# Tuning a nanobody against a DUF1311 protein

The target is a DUF1311 domain-containing protein from Rhodobacterales: MKGLWAVLLLIVPMPAVAQEWDCTDFAALPQQGINACLAEEYARVDAELNAVYQSVLADAQGAMPDLIRTAQRAWIPFRDAACEAEAEFMRGAPAEAALRLSCLIRLTETRTDELGYLDHGE

The starting binder is a nanobody (VHH): QVQLVESGGGLVQAGGSLRLSCAASGFTSLIIDMGWYRQAPGKEREFVAAIILIIDSPYYADSVKGRFTISRDNAKNTVYLQMNSLKPEDTAVYYCAVSRYVGGLRERDVKYWGQGTQVTVSS

Predicted starting complex, target first:
């Protein structure tokens, strides 16, 4: 029943590797840097989704908490399947991960926005 | 502070060429799609061209395919729009646009807009 807590995907670079990428310099980033910058961004947007989700749950009353949890449980596998399809355009290439991560960022920010429509705790 | 600065607009005869540039600065995260919209007097803003920076993949509106080429500067956060075989119907204000999403510089997904540069094509 706590599978929604697994929505928080923490993509953290290995601490033993000093990777310092300038994510504002898109002209000079190699593919490894692009992937690292996107992984870092996804971690931020995933954390924001989880914060908004917990806030909406905390304010929800009556049947709303269960409805919100049910919707989120259905959304997670949709997100993963949709982003697998988008990543297929670069299957087997180094950029496959970049496409998957960009899709994850988009769907996660969209979901965060959608949860905002439920932001009332009366 | 995020800024998009367009340049290269001007007046040109039909059949001529112009090259627009857009320089991006002040961003704190990776830019994903960058491109161009245009708005002619009395018309809605329309998509022209974009490049998916993370895979170096350009895409175009049907009305400009074969005439316009979008490219990027490998040393700067800058994209270019080379406009060839210009027609009077290309007359518009051209806006640089940035999105954080792959596969479409859809107007509602545009995060930042430039101030615009005028392109006028005389017959």
């Amino acid at each position: 029943m706590k599978g929604l807590w697994a929505v928080l995907l923490l993509i953290v670079p290995m601490p033993a590797v000093a990777q310092e990428w300038d994510c504002t310099d898109f002209a000079a980033l190699p593919q490894q840097g692009i992937n690292a910058c996107l992984a870092e961004e996804y971690a931020r947007v995933d954390a924001e989704l989880n914060a908004v989700y917990q806030s909406v749950l905390a304010d929800a009353q009556g049947a709303m908490p269960d409805l919100i949890r049910t919707a989120q449980r259905a959304w997670i596998p949709f997100r993963d399947a949709a982003c697998e399809a988008e990543a297929e355009f670069m299957r087997g290439a180094p950029a496959e991960a970049a496409l998957r991560l960009s899709c994850l960022i988009r769907l996660t920010e969209t979901r965060t926005d959608e949860l905002g429509y439920l932001d009332h705790g009366e | 502070q995020v800024q998009l600065v367009e340049s290269g607009g001007g007046l040109v005869q039909a059949g001529g060429s112009l090259r627009l540039s857009c320089a991006a600065s002040g961003f704190t995260s990776l830019i994903i799609d960058m491109g161009w919209y245009r708005q002619a007097p009395g018309k809605e803003r329309e998509f022209v061209a974009a490049i998916i920076l993370i895979i170096d993949s350009p895409y175009y509106a049907d009305s400009v395919k074969g005439r316009f080429t979008i490219s990027r500067d490998n040393a700067k956060n800058t994209v270019y729009l080379q406009m060839n075989s210009l027609k009077p119907e290309d007359t518009a204000v051209y806006y640089c646009a940035v999105s954080r999403y792959v596969g479409g510089l859809r107007e509602r997904d545009v995060k930042y807009w430039g101030q615009g540069t005028q392109v006028t094509v005389s017959s």

The site is largely helical. The nanobody's CDR1 and CDR2 loops cover a hydrophobic patch of target residues Phe26, Ile34, Leu38, Ala98 and Leu99, while CDR3 reaches the target's acidic Glu41 and Glu109. Framework residues Arg72 and Asn77 hydrogen-bond to the target backbone around Phe26.

All structures here, and all verdicts on binding, are computed rather than measured. Residues are numbered sequentially, not by an antibody scheme, and belong to the nanobody unless assigned to the target. Each mutant is compared with its parent, the best design so far.

Mutant 1. Three CDR1 residues change: Phe27 to Ile, Ser29 to Arg and Leu30 to Ile. Phe27 and Ser29 only graze the target, while Leu30 lies against target Phe26, Ile34 and Leu38 and shares a backbone hydrogen bond with Cys23. The mutant ranks far better and becomes the parent. Ile27 rests on target Thr24 and Phe26, and Ile30 on target Ile34, Cys37 and Leu38. Arg29 forms a salt bridge with target Glu41, despite the target's Arg44 nearby. Charge pairing and closer packing probably help, though their shares cannot be separated.

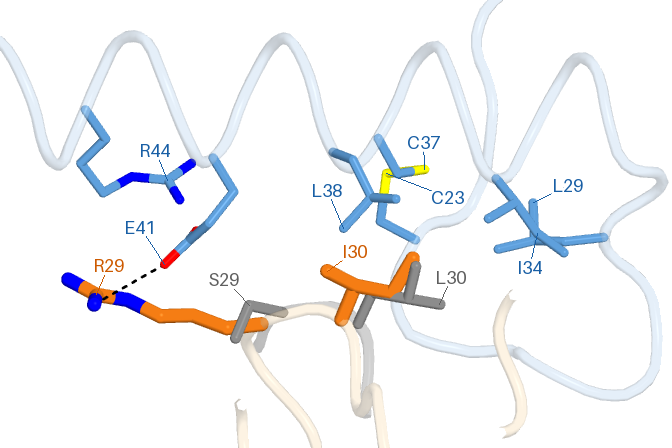
Leu30 to Ile and Ser29 to Arg near target Ile34, Leu38 and Glu41, with old side chains gray, new ones orange and target residues blue. Dashes in these pictures mark polar contacts in a single prediction; the text follows the consensus of the predictions, so the two can differ.

Mutant 2. The mutations are Ile30 to Glu and Leu53 to Met. Ile30 sits among target Ile34, Cys37 and Leu38, and Leu53 in CDR2 touches target Phe26. This is expected to be a far weaker binder, so the parent stays. No reliable pose emerges, but placing a carboxylate in hydrophobic surroundings is a plausible cost.

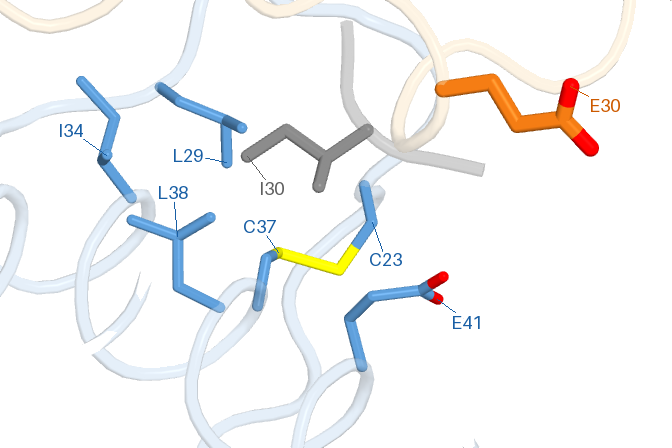
Ile30 to Glu, overlaid on the parent's pose, beside target Ile34, Cys37 and Leu38.

Mutant 3. Ile27 to Phe is paired with Tyr101 to Phe. Ile27 contacts target Thr24 and Phe26, while Tyr101 in CDR3 leans on target Arg106 and hydrogen-bonds to Glu109. The pair ranks far worse and is dropped. Its placement is uncertain. Phenylalanine lacks the hydroxyl that can bond to a glutamate, which may matter, as may the bulkier ring at position 27.

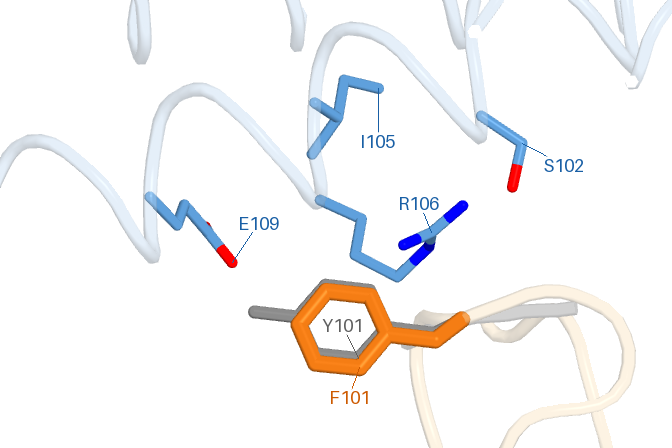
Tyr101 to Phe beside target Ile105, Arg106 and Glu109.

Mutant 4. This combines Ile32 to Gly, Leu53 to Ile and Val102 to Tyr. Ile32 touches target Leu38, Leu53 touches target Phe26, and Val102 skims target Leu99 and Ser102. A far weaker binder is expected, and the parent is kept. Ile53 still meets target Phe26, and Tyr102 packs against target Leu99 and Ser102 and hydrogen-bonds to Glu86. However, Gly32 makes no lasting contact, and Arg100 loses its salt bridge to target Glu41. Glycine may loosen CDR1 enough to outweigh the new contacts.

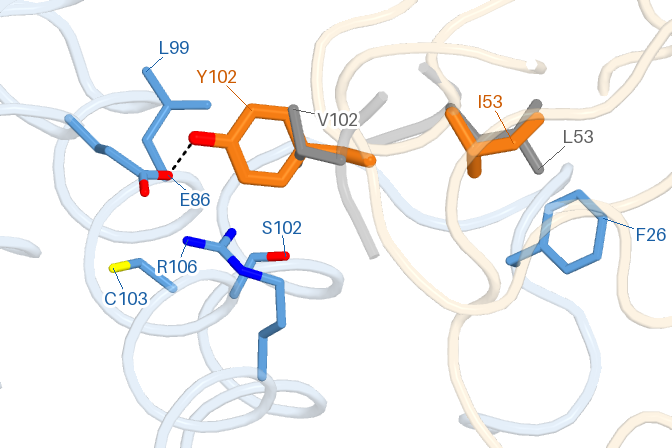
Val102 to Tyr and Leu53 to Ile with target Phe26, Glu86, Leu99 and Ser102.

Mutant 5. The mutations are Ile27 to Phe, Thr28 to Val and Val102 to Leu. Ile27 lies on target Thr24 and Phe26, Thr28 brushes target Thr24, and Val102 brushes target Leu99 and Ser102. The mutant ranks far worse and is discarded. Without a dependable pose, contacts cannot explain why.

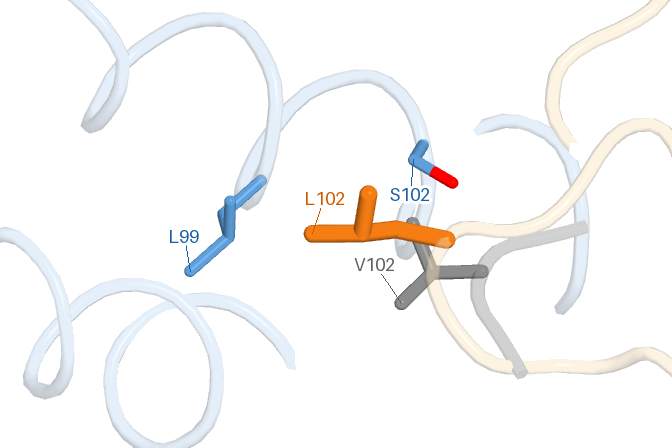
Val102 to Leu beside target Leu99 and Ser102.

Mutant 6. Ile30 to Leu accompanies Tyr101 to Phe. Ile30 contacts target Ile34, Cys37 and Leu38, and Tyr101 engages target Arg106 and Glu109. The result is expected to bind far more weakly, leaving the parent in place. The model settles on no trustworthy pose. Both mutations look conservative, but altered branching or a missing hydroxyl could spoil a close fit.

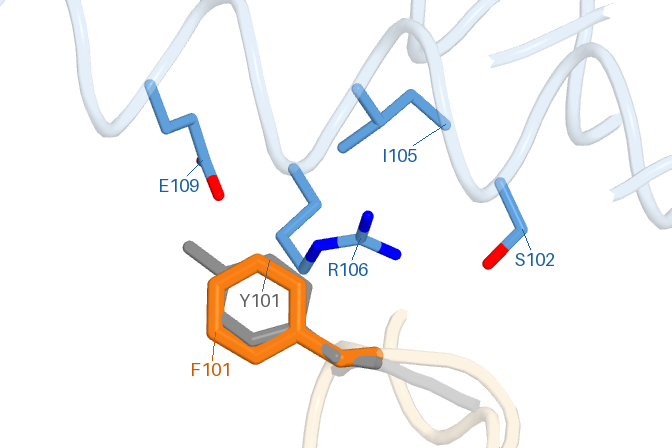
Tyr101 to Phe, overlaid on the parent's pose, near target Arg106 and Glu109.

Mutant 7. Ile52 to Ser is combined with Val102 to Tyr. Ile52 has no consistent target contact, and Val102 only skims target Leu99 and Ser102. The mutant ranks better and becomes the parent. Ser52 stays off the interface, while Tyr102 packs against target Leu99 and makes a backbone hydrogen bond with Ser102. Arg29 gains a salt bridge to target Glu109, although Ile30 leaves target Ile34 and Leu38. The loops may be settling more favorably overall. Tyr102 also appears in mutant 4, so it does not guarantee a gain.

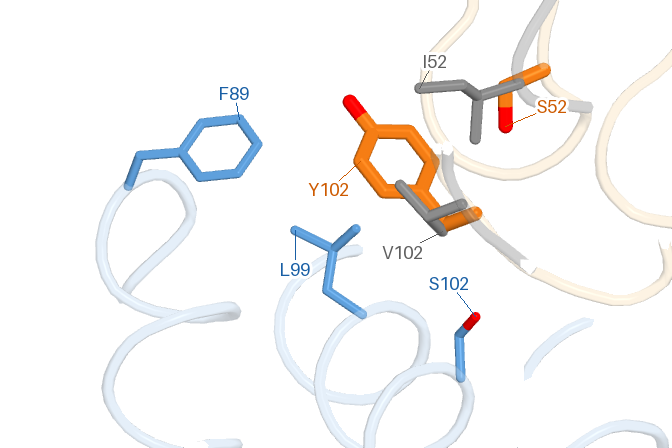
Val102 to Tyr and Ile52 to Ser with target Phe89, Leu99 and Ser102.

Mutant 8. The mutations are Arg29 to Phe, Ile54 to Arg and Tyr101 to Arg. Arg29 pairs with target Glu41 and Glu109, Ile54 nestles among target Leu38, Ala98 and Leu99, and Tyr101 lies along target Ile105, Arg106 and Glu109. This ranks far worse and is set aside. No pose is reliable, but removing a charge from the acidic patch and adding one to the hydrophobic patch are likely liabilities.

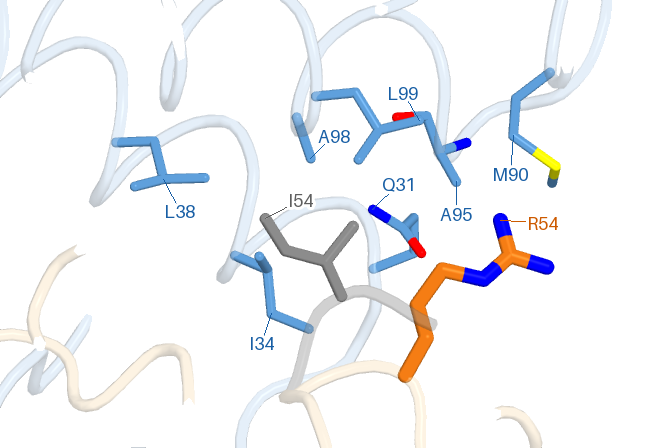
Ile54 to Arg, overlaid on the parent's pose, among target Leu38, Ala98 and Leu99.

Mutant 9. Three starting residues return: Ile27 to Phe, Arg29 to Ser and Tyr102 to Val. In the parent, these positions respectively meet target Thr24 and Phe26, Glu41 and Glu109, and Leu99 and Ser102. The mutant is expected to be a far weaker binder and is not kept. Val102 retains the tyrosine's contacts, but Ser29 cannot form salt bridges, Phe27 holds only target Phe26, and Ile55 loses target Phe89. The missing charge pairs are a likely contributor.

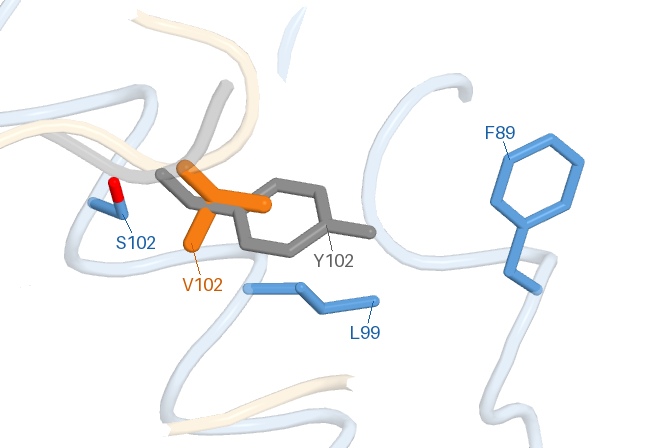
Tyr102 to Val beside target Phe89, Leu99 and Ser102.

Mutant 10. This carries Ile32 to Val, Leu53 to Ile and Lys111 to Ala. Ile32 contacts target Leu38, Leu53 contacts target Phe26 and Ile34, and Lys111 in CDR3 has no steady partner on the target. It ranks better and takes over as parent. Ile53 keeps the same neighbors, Val32 only grazes target Leu38, and Ala111 stays off the interface. These contacts do not explain the gain.

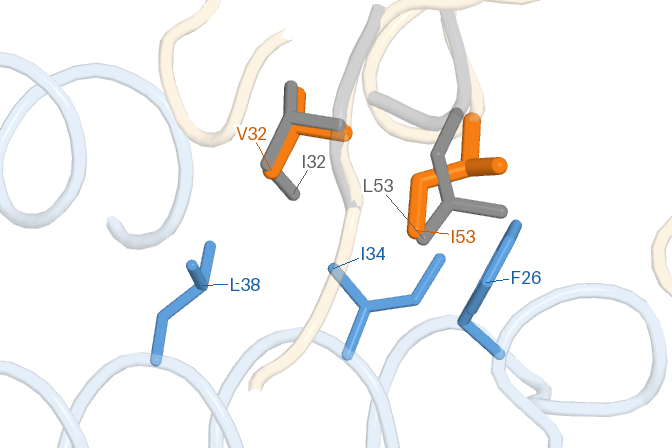
Leu53 to Ile and Ile32 to Val with target Phe26, Ile34 and Leu38.

Mutant 11. The mutations are Ile30 to Phe, Ile31 to Leu and Tyr101 to Arg. Both isoleucines now touch target Phe26, and Tyr101 lies along target Ile105, Arg106 and Glu109. A far weaker binder is predicted, so the parent stands. The nanobody shifts, with Phe30 reaching as far as target Ile105 and Glu109, Leu31 losing contact, and Arg101 meeting target Glu86 and Arg106. Ile27 leaves target Thr24 and Phe26, and Arg29 trades its bridge to target Glu41 for one to Asp113. The larger ring may be pushing CDR1 out of place.

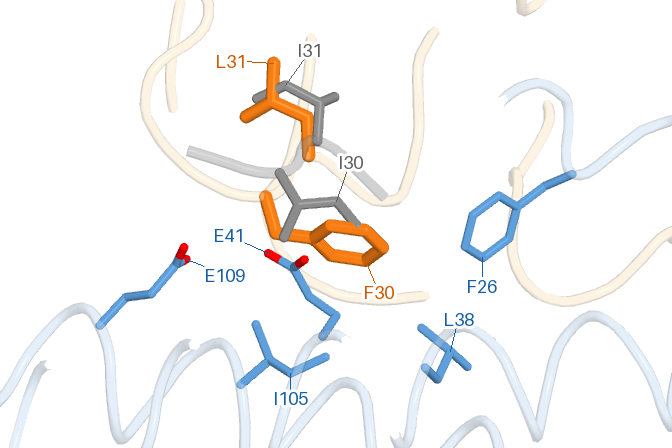
Ile30 to Phe and Ile31 to Leu, with the parent overlaid on the new pose, near target Phe26, Leu38 and Ile105.

Mutant 12. Ile27 to Arg joins Ile54 to Leu and Tyr102 to Phe. Ile27 touches target Thr24 and Phe26, Ile54 touches target Leu38, Ala98 and Leu99, and Tyr102 meets target Leu99 and Ser102. The mutant ranks far worse and is dropped. Phe102 preserves the tyrosine's contacts, and Leu54 exchanges target Leu38 for Phe26. Arg27 merely brushes target Thr24, and Ile31 and Met34 lose target Phe26. Disturbed packing around that ring is a plausible cause.

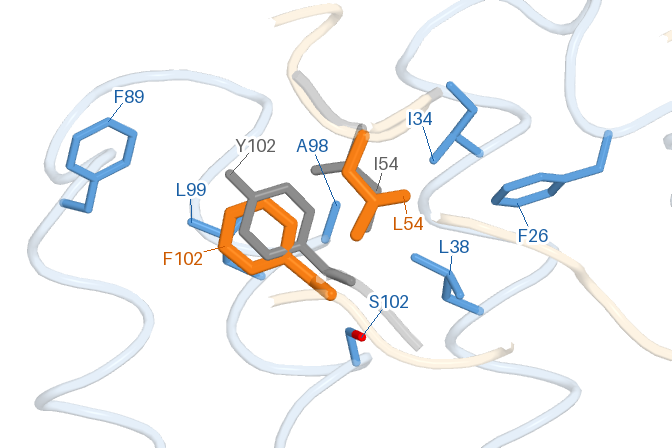
Ile54 to Leu and Tyr102 to Phe with target Phe26, Leu38, Ala98 and Leu99.

Mutant 13. The mutations are Arg29 to Ala and Arg100 to Tyr. Each arginine forms salt bridges with target Glu41 and Glu109. This is expected to be a far weaker binder, and the parent remains. Its pose is unresolved, but losing both positive partners of the acidic patch probably accounts for the drop.

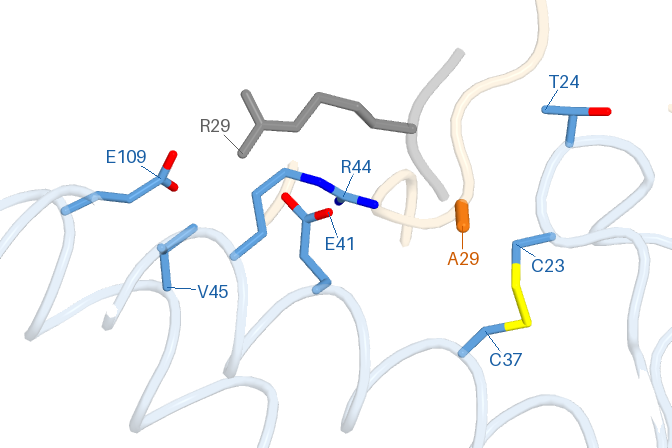
Arg29 to Ala, overlaid on the parent's pose, near target Glu41, Arg44 and Glu109.

Mutant 14. This combines Ile30 to Leu, Ile54 to Leu and Tyr101 to Pro. Ile30 rests on target Phe26, Ile54 on target Leu38, Ala98 and Leu99, and Tyr101 on target Ile105, Arg106 and Glu109. It ranks far worse and is discarded. The complex cannot be modelled with confidence. Proline removes the ring and hydroxyl and may distort CDR3, though the leucines could also contribute.

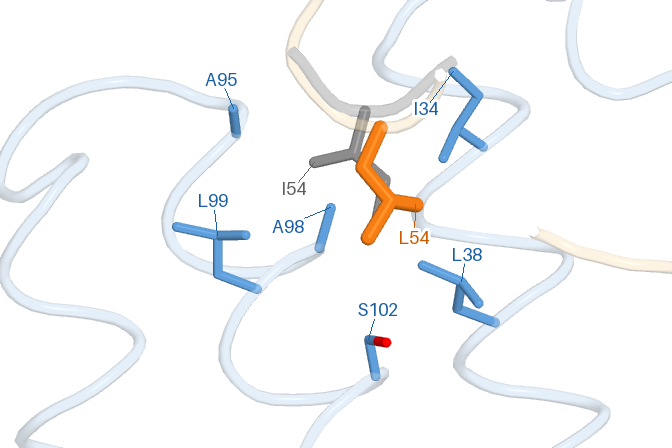
Ile54 to Leu among target Leu38, Ala98 and Leu99.

Mutant 15. Ile53 to Leu is paired with Tyr101 to Arg. Ile53 contacts target Phe26 and Ile34, while Tyr101 packs along target Ile105, Arg106 and Glu109, hydrogen-bonding to the last. The mutant ranks worse, so the parent is kept. Leu53 meets target Phe26 and Ala27. Arg101 touches target Arg106 and forms a salt bridge with Glu109, but misses Ile105. The new charge pair seemingly fails to repay the lost packing.

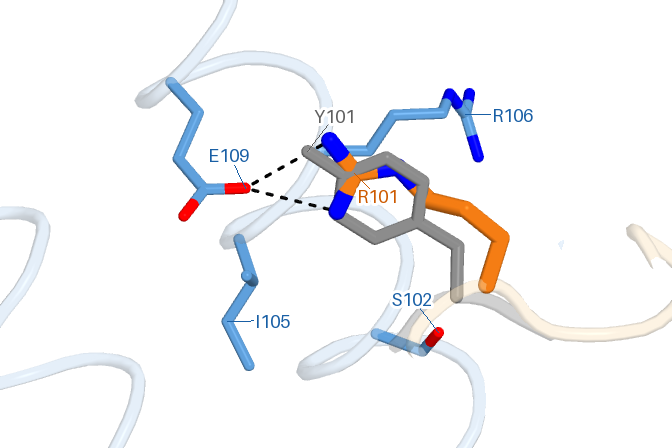
Tyr101 to Arg beside target Ile105, Arg106 and Glu109.

The best design is mutant 10, which has a confidently predicted interface and is expected to be a far stronger binder than the start. It carries Phe27 to Ile, Ser29 to Arg, Leu30 to Ile, Ile32 to Val, Ile52 to Ser, Leu53 to Ile, Val102 to Tyr and Lys111 to Ala.

Its sequence is: QVQLVESGGGLVQAGGSLRLSCAASGITRIIVDMGWYRQAPGKEREFVAAISIIIDSPYYADSVKGRFTISRDNAKNTVYLQMNSLKPEDTAVYYCAVSRYYGGLRERDVAYWGQGTQVTVSS

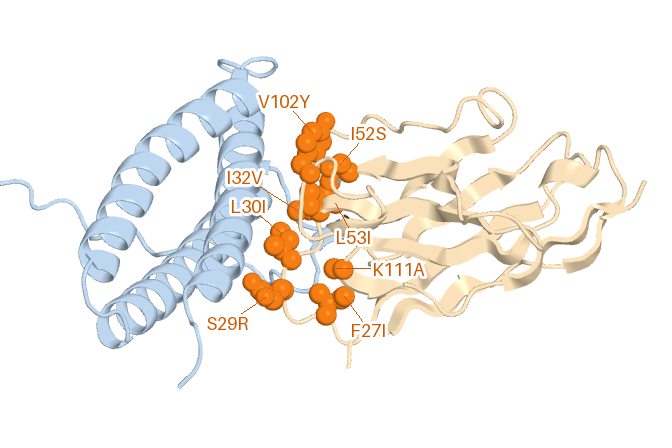
The final complex, with the target pale blue, the nanobody pale orange and side chains that differ from the start as orange spheres.

Since mutations always come in groups here, preferences at single positions are inferences. The predictions favor branched aliphatic side chains over the hydrophobic patch: isoleucines at 27, 30, 31 and 53 around target Phe26, and at 54 and 55 near target Leu99. They favor arginines at 29 and 100 facing target Glu41 and Glu109, a tyrosine at 101 that both packs and hydrogen-bonds, and a hydrophobic contact from position 102 to target Leu99. Arg72 and Asn77, never varied, hold the target's loop backbone. The predictions disfavor combinations that put charge at 27, 30 or 54, phenylalanine at 27 or 30, or glycine at 32, and those that replace Arg29, Arg100 or Tyr101.